Editing a nanobody against a Deinococcus DUF3293 domain-containing protein

Target, the DUF3293 domain-containing protein: MAFRAAVYGPPGWRFTLEPVRHGRPPWAPGGEAWAIVTAWNPAGQPQAEAENRAASAELDRALRALGRPARPVVNGSAPWEEEARLISGLDLTGAAALGRRFRQRAVLWGRGGRVALVWLEGGIVRTERSWVRRSGTPD

Starting nanobody and first baseline, numbered sequentially along the chain: EVQLVESGGGLVQPGRSLTLSCAASGFTVSRYGVGWYRQAPGKQRELVAAIIGGKIYYADSVKGRFTISRDNAKNSIYLQMNSLRPEDTALYYCAAAMGNLGLKLYWGQGTQVTVSS

Folding the sequences together gives this model.
């Protein structure tokens, strides 16, 4: 079995998850909490574009109801890209709840440059802690 | 748990055909994105073909020559390679995408395809 690291984030500031500190992303310069949540392809199973579009619209409605600022971002790289939302001010519990609502296997949750891949399968939330690193940055 | 086992590689002459097979276990090939990657010596691993959500993708270098397919009853993925060229020489990997966020591609050990006179 082999794997390939994913890339995340908005256009112009794509990032990977790394084991060493690399500073803070521009949306959390003061160490602010943030999350990345997708509604696409529940359970990791690809679905039609129309279904994914409807799922994203539902996520947008949920975020508006929570009063949380969010912006569109992309998880992964072609052809494996998924639309997602970068959400300001959401705590870990809120991020996990959104991920479960949209039947996602995981969400990203962070504070400043610290980030966790938060696995939502089973009854126990499991986190894999890392640091953001801007893609394409030398060394 | 998730396992992908590639087979069908070999030494063939330019212009000939070869079919690669991939036996999958631990997941159902019809429910996930699946594909083929290849890696030539000294080069980065590159996408060759993929099936995602009922859509099929091909690298420009193989369009019209290669065909990806799957057999749901056998839980297997295939790559039909026609009109092979020396530039197709590479280690070929079957791949599966098993996640949304934190997307990871799973692939096996690969099967070698060598196209030479």
């Amino acid at each position: 079995m082999a794997f390939r690291a994913a890339v995340y984030g908005p256009p112009g500031w794509r990032f990977t998850l790394e084991p060493v500190r690399h500073g803070r992303p521009p949306w959390a310069p003061g160490g602010e909490a943030w999350a990345i949540v997708t509604a696409w392809n529940p359970a990791g199973q690809p679905q039609a574009e129309a279904e994914n579009r409807a799922a994203s619209a539902e996520l947008d409605r949920a975020l508006r109801a929570l009063g949380r600022p969010a912006r569109p971002v992309v998880n992964g790289s072609a052809p494996w890209e998924e639309e997602a939302r970068l959400i300001s001010g959401l705590d870990l519990t809120g991020a996990a709840a959104l991920g479960r609502r949209f039947r996602q296997r995981a969400v990203l949750w962070g504070r400043g440059g610290r980030v966790a891949l938060v696995w939502l399968e089973g009854g126990i939330v499991r986190t894999e802690r890392s640091w953001v690193r801007r893609s394409g940055t030398p060394d | 748990e998730v396992q992908l086992v590639e087979s069908g590689g070999g030494l063939v002459q330019p212009g000939r055909s070869l079919t690669l097979s991939c036996a999958a276990s631990g997941f159902t090939v019809s429910r996930y994105g699946v594909g083929w990657y290849r890696q030539a010596p000294g080069k980065q691993r590159e996408l060759v073909a993929a099936i995602i959500g009922g859509k099929i993708y091909y690298a420009d270098s193989v369009k019209g020559r290669f065909t990806i397919s799957r057999d749901n009853a056998k839980n297997s993925i295939y790559l039909q390679m026609n009109s092979l060229r020396p530039e197709d020489t590479a280690l070929y990997y079957c791949a599966a995408a098993m996640g949304n966020l934190g997307l990871k591609l799973y692939w096996g050990q690969g099967t070698q395809v060598t196209v030479s006179s």

Every structure and outcome here is a computed prediction, with no binding measurements behind it.

1. Q: In the binder's CDR3, G102 hydrogen-bonds through its backbone to target Y8. What does G102->M do? A: The variant comes out about level in the prediction, and the baseline stays. Methionine lies against target F3, L117 and W119, but the bond to target Y8 is gone, so gains and losses may cancel.

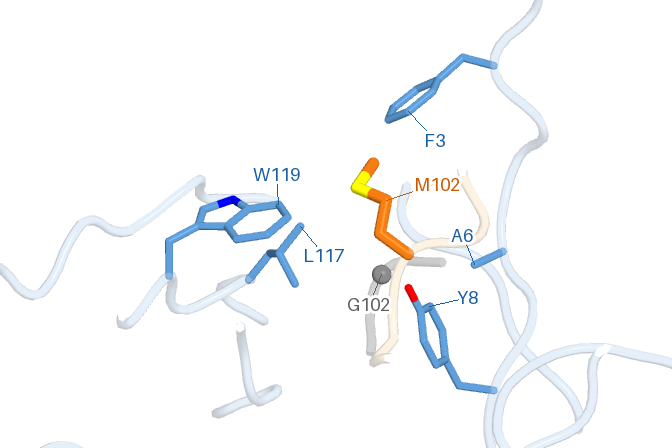
G102->M is shown with the old residue gray, the new one orange, and target F3, A6, Y8, L117 and W119 blue. The close-ups each come from a single predicted structure, whose polar contacts are dashed; the text counts only contacts that most of the models share.

2. Q: Binder A97, in CDR3, rests against target W80. How does A97->I fare? A: It comes out behind. The variant cannot be placed reliably on the target, so its contacts are unknown. A branched side chain may need more room than the space beside the tryptophan offers.

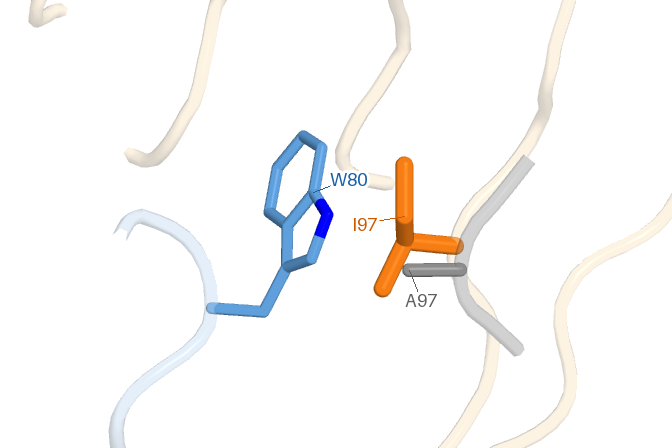
A97->I is shown beside target W80.

3. Q: Binder Y57 in CDR2 touches target P79, and binder Y106 in CDR3 touches target M1. What follows from Y57->H with Y106->R? A: The prediction is essentially unchanged, and neither edit is kept. Histidine still meets target P79, suggesting that another ring can serve there. Arginine finds no lasting partner, and binder N100 loses its bond to the backbone of target N41.

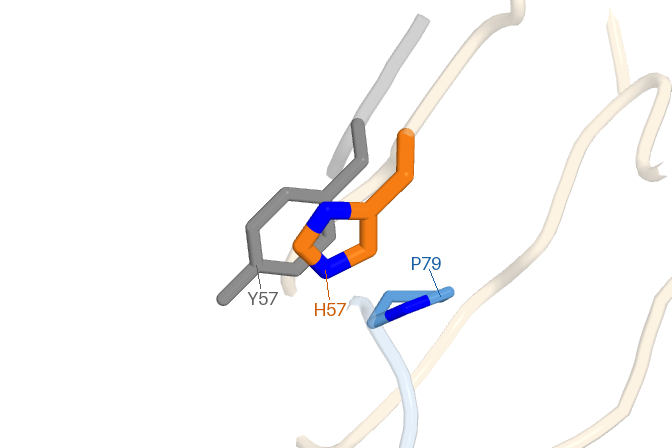
Y57->H is shown beside target P79.

4. Q: What if those same tyrosines, facing target P79 and M1, receive Y57->R and Y106->G? A: This pair falls behind the baseline. The modelled complex is too uncertain to read. Losing the ring beside the proline could matter, as could a more flexible CDR3, but the two effects cannot be separated.

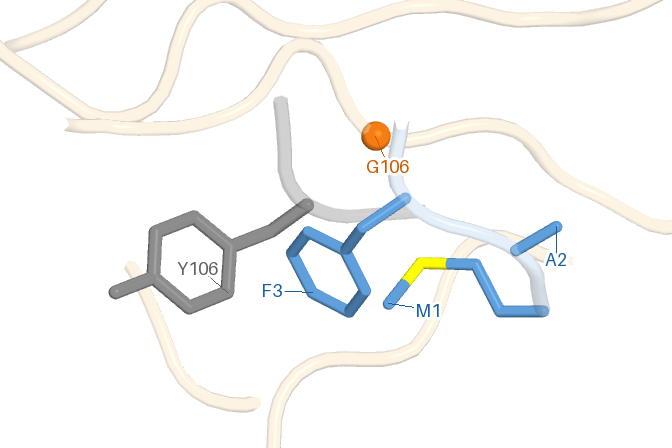
Y106->G is shown with target M1, A2 and F3.

5. Q: Binder G99, in CDR3, only grazes target E82 and R105. Where does G99->R land? A: Behind the baseline in the prediction. Arginine lies against target W80 and hydrogen-bonds to its backbone, yet binder Y32, I52 and K104 lose touch with target G44, P46 and F3, respectively. Making room for it seems to cost more than its own contacts return.

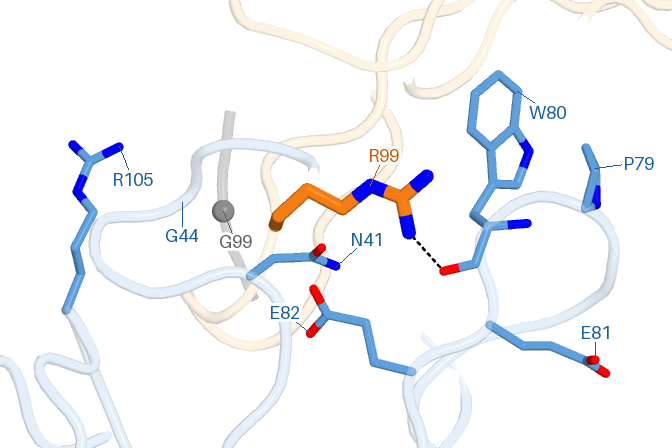
G99->R is shown among target N41, G44, W80, E82 and R105.

6. Q: Binder G33 in CDR1 brushes target P46 and W80, as binder G99 does target E82 and R105. What happens with G33->K and G99->A? A: The variant comes out behind, and no dependable arrangement of the complex emerges. Either glycine may provide clearance or a backbone shape that other residues cannot.

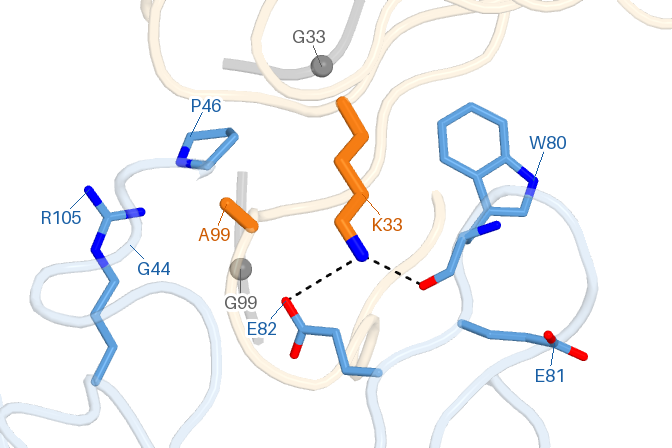
G33->K and G99->A are shown with target G44, P46, W80, E82 and R105.

7. Q: Binder K104, in CDR3, leans on target F3. What does reversing its charge with K104->E do? A: It comes out ahead in the prediction and becomes the baseline. Glutamate forms salt bridges with target R4 and R105 and touches target W119. Elsewhere, binder Y32 gains a hydrogen bond to target Q45, while some CDR3 contacts lapse. The likely reason is charge matching, since arginines repel a lysine and attract a glutamate.

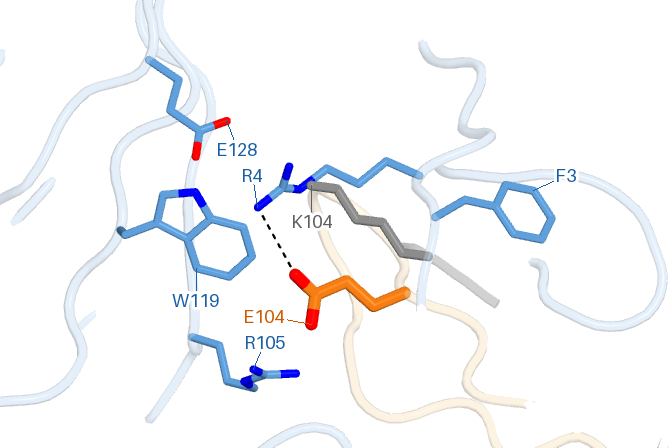
K104->E is shown with target F3, R4, R105 and W119.

8. Q: In CDR3, binder L101 sits against target Y8, N75, A106 and V107, while binder L105 touches target W80 and shares a backbone hydrogen bond with target F3. How do L101->N and L105->Y fare? A: Together they come out behind. Asparagine leaves the leucine's largely hydrophobic patch and hydrogen-bonds with target W80 and E82, while tyrosine keeps the contacts of position 105. The small amide may not repay the lost packing, or the tyrosine may fit less comfortably.

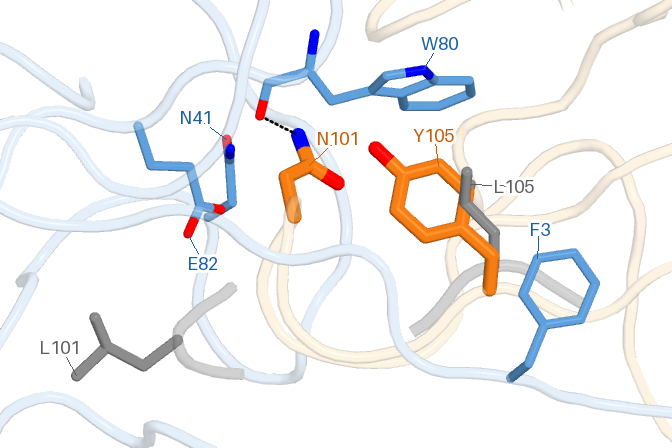
L101->N and L105->Y are shown with target F3, N41, W80 and E82, the old binder overlaid on the new pose.

9. Q: Binder G33 lies just within reach of target P46 and W80, and binder L105 meets target W80 and F3. What comes of G33->W with L105->I? A: The prediction puts the pair behind. The new tryptophan contacts target P46, W80 and E82, but binder Y32 loses its hold on target G44 and Q45. Isoleucine keeps the backbone bond to target F3 and no longer reaches target W80. Either loss could account for the result.

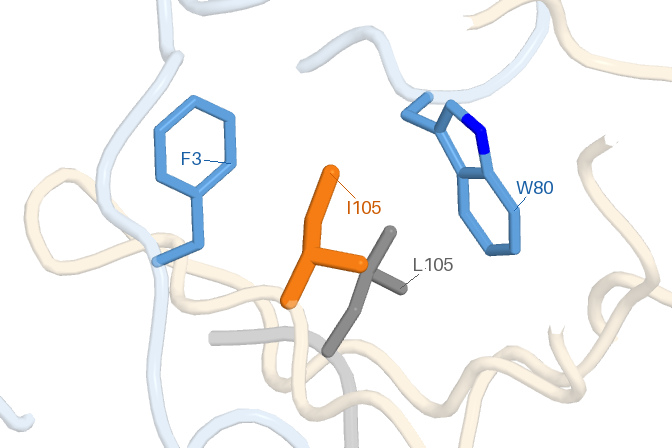
L105->I is shown with target F3 and W80.

10. Q: Binder L101 occupies the patch around target Y8 and V107, and binder L105 contacts target F3 and W80. What about L101->H with L105->M? A: This variant comes out far ahead in the prediction, and both edits join the baseline. Histidine hydrogen-bonds to target Y8, lies against target N75, G76 and E82, and bonds to that glutamate through its backbone. Methionine stays on target W80 while its backbone bond shifts to target A2. Binder N100 gains hydrogen bonds to target E82 and the backbone of target W40 and N41. This polar network plausibly outweighs the losses, which include the salt bridge to target R4, although neither edit can be credited alone.

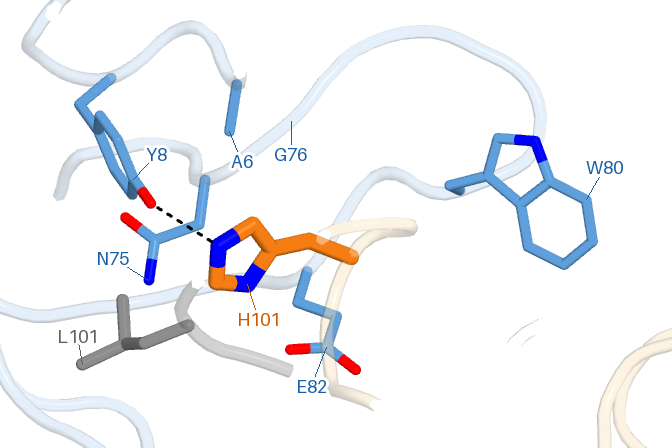
L101->H is shown with target Y8, N75, G76, W80 and E82, the old binder overlaid on the new pose.

11. Q: Binder Y32 in CDR1 rests on target G44 and Q45 and hydrogen-bonds to the latter, while binder H101 bonds to target Y8 and E82. What do Y32->F and H101->I do? A: They come out far behind. Phenylalanine only skims target P46, isoleucine settles into the hydrophobic patch that leucine used, and binder N100 loses its bonds to target W40, N41 and E82. The extra hydrophobic contact appears a poor substitute for the polar network, though both edits may contribute.

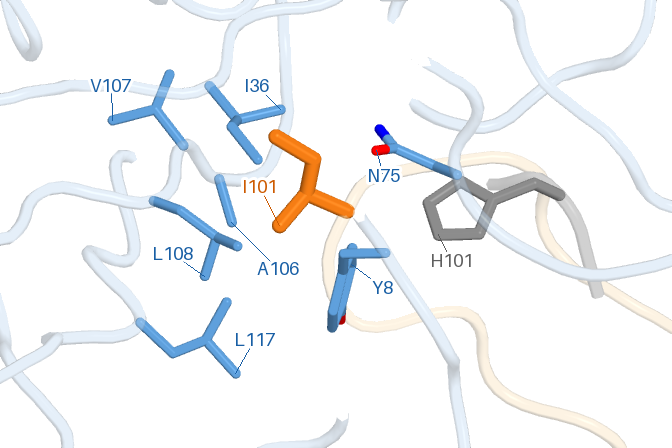
H101->I is shown with target Y8, I36, A106, V107, L108 and L117, the old binder overlaid on the new pose.

12. Q: Binder L103, in CDR3, nestles against target L117 and W119. How does L103->G compare? A: It trails the baseline in the prediction. Glycine makes only a glancing contact with target A2. Uncovering the hydrophobic surface probably explains this, perhaps along with a looser loop.

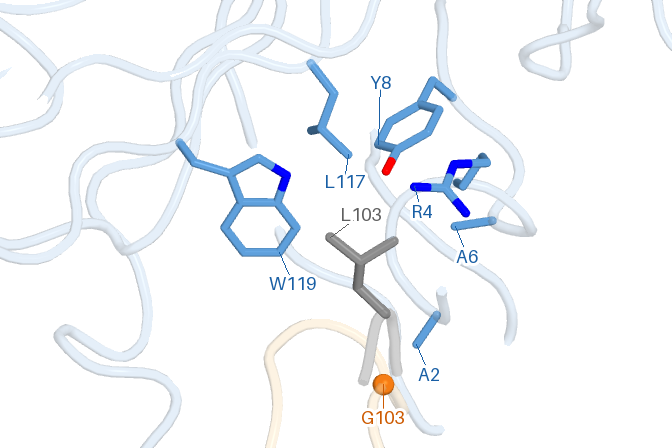
L103->G is shown with target A2, Y8, L117 and W119.

13. Q: Binder N100 in CDR3 hydrogen-bonds to target W40, N41 and E82, and binder E104 pairs with target R105 beside target W119. What follows from N100->Y and E104->S? A: The variant lands far behind. Tyrosine hardly reaches target N75 and E82, and serine has only faint contact with target R105 and W119. Giving up the hydrogen bonds and the salt bridge together is the probable cause.

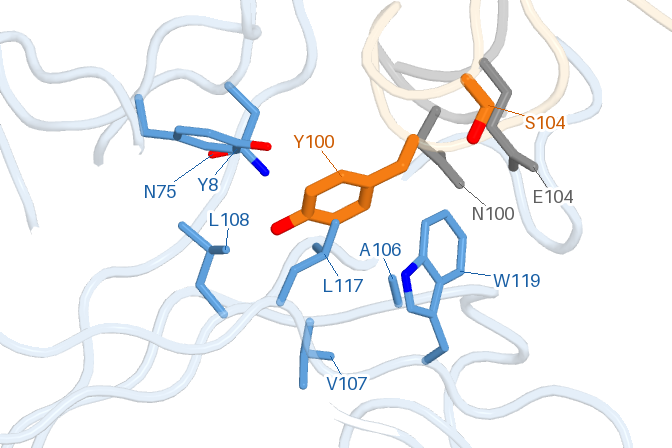
N100->Y and E104->S are shown with target Y8, N75, L117 and W119.

14. Q: Binder G99 now lightly brushes target G44 and R105. What is the effect of G99->M? A: It comes out behind in the prediction. Methionine touches target N41, G44, P46, W80 and E82 and adds a backbone bond to target G44, but binder Y32 comes away from target G44 and Q45. As with arginine, a large side chain here seems to displace useful neighbors.

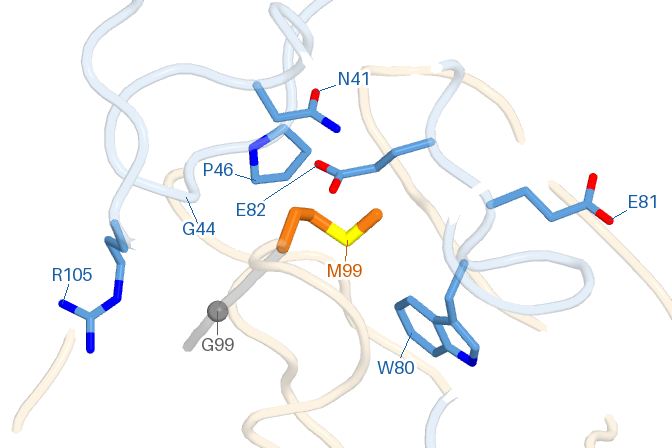
G99->M is shown among target N41, G44, P46, W80 and E82.

15. Q: Binder I52 in CDR2 contacts target P46, P79 and W80, and binder A97 meets that same tryptophan. Where do I52->V and A97->K leave the design? A: Far behind the baseline. Valine keeps the same partners, and lysine stays on target W80 while forming a salt bridge with target E82. However, binder H101 loses its contact with target G76 and its bond to target E82, and binder N100 loses its bond to target W40. Lysine may be intruding on that network, though a cost from valine cannot be excluded.

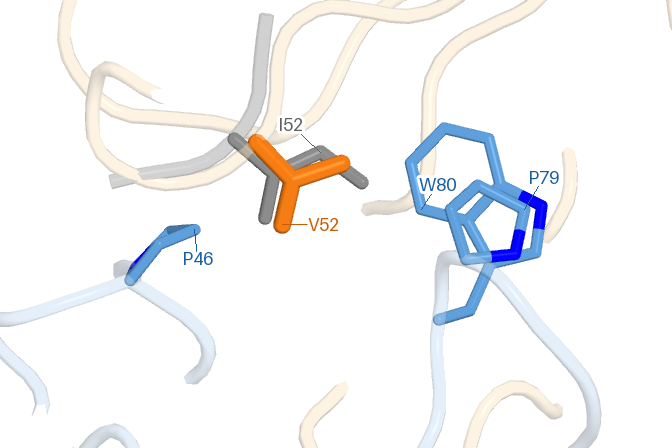
I52->V is shown with target P46, P79 and W80.

16. Q: Binder V34, in CDR1, has only marginal contact with target W80. What does V34->P do? A: The prediction puts it far behind, with no trustworthy placement from which to read contacts. Proline lacks a backbone NH and restricts the chain, so it may distort the strand that supports CDR1.

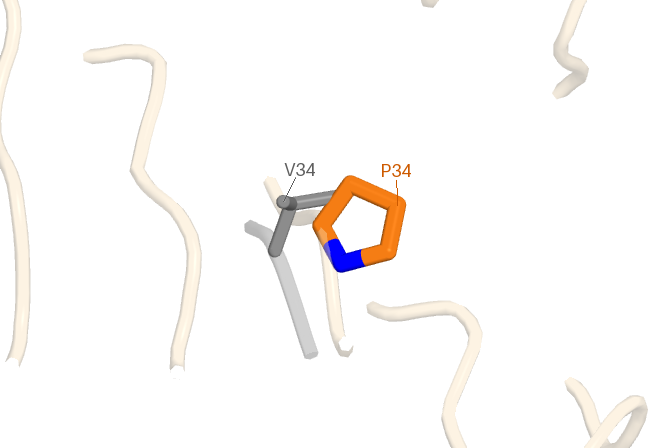
V34->P is shown with no target residue near enough to draw.

17. Q: Binder E104 forms a salt bridge with target R105 and touches target W119. How does E104->A fare? A: It comes out behind. Alanine scarcely reaches target R105, and a regained backbone bond from binder M98 to that arginine apparently does not compensate. This single edit suggests that glutamate contributes something beyond the removal of the original lysine.

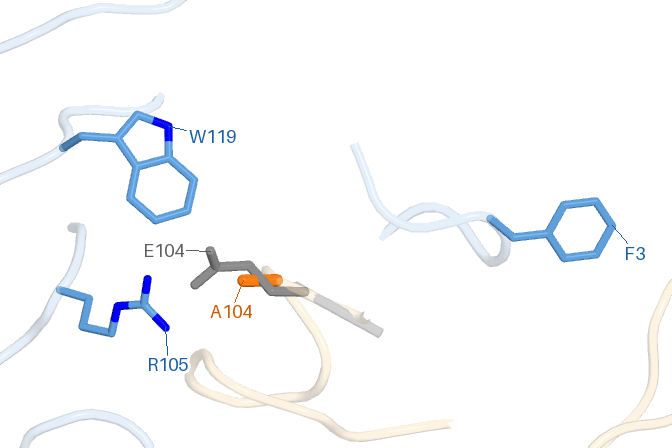
E104->A is shown with target F3, R105 and W119.

18. Q: Binder Y32 hydrogen-bonds to target Q45, and binder N100 to target W40, N41 and E82. What happens with Y32->F and N100->G? A: The pair finishes behind in the prediction. Phenylalanine stays against target G44 and Q45 without the hydrogen bond, glycine makes only fleeting contacts, and binder H101 loses its backbone bond to target E82. The missing polar groups are the likely cause, in unknown proportion.

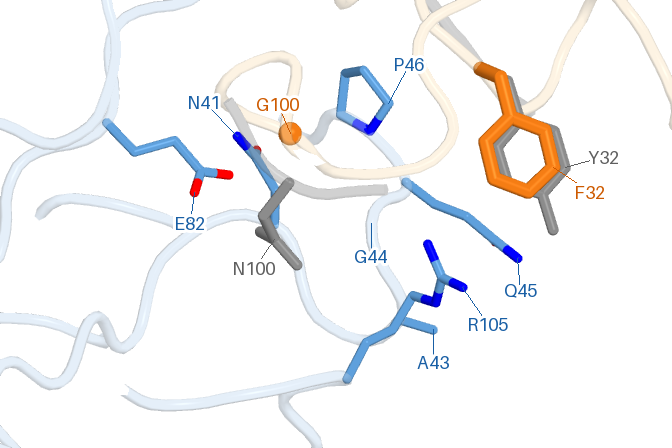
Y32->F and N100->G are shown with target N41, G44, Q45 and E82.

The best design overall is variant 10, which carries L101->H, K104->E and L105->M: EVQLVESGGGLVQPGRSLTLSCAASGFTVSRYGVGWYRQAPGKQRELVAAIIGGKIYYADSVKGRFTISRDNAKNSIYLQMNSLRPEDTALYYCAAAMGNHGLEMYWGQGTQVTVSS

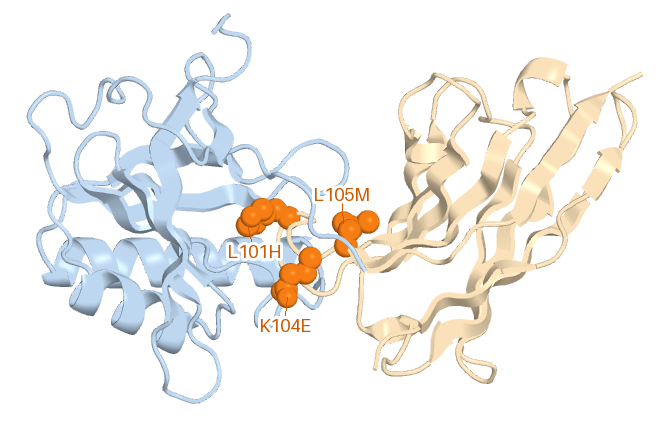
The final complex is shown with the target pale blue, the binder pale orange and the side chains that differ from the start as orange spheres.

This design comes out far ahead of the start in the prediction, although its modelled interface is only moderately certain.

The predictions favor a CDR3 with a polar center: an asparagine at binder position 100 to reach target E82 and the backbone of target W40 and N41, and a histidine at 101 to link target Y8 and E82. Histidine is favored together with a flexible methionine at 105, which lies on target W80. Nearby, they favor a hydrophobic side chain at 103 for target L117 and W119, and an acidic one at 104 for target R105. Those last two preferences rest on single edits and are the easiest to attribute.

Around this center, binder Y37, L47, I52, Y57 and A97 enclose target P79 and W80, and binder Y32 offers a ring and a hydrogen bond to target Q45. Binder K55 pairs with target E49, while binder Y106 and W107 meet the target's N-terminal stretch. Several of these positions are never varied, so their importance is inferred from the model alone.

The predictions disfavor added bulk at binder positions 97 and 99, and possibly 33, as well as proline at 34 and stripping the side chain from 103 or 104. They also warn against counting a new contact as progress when it pulls binder Y32, N100 or H101 away from its partners.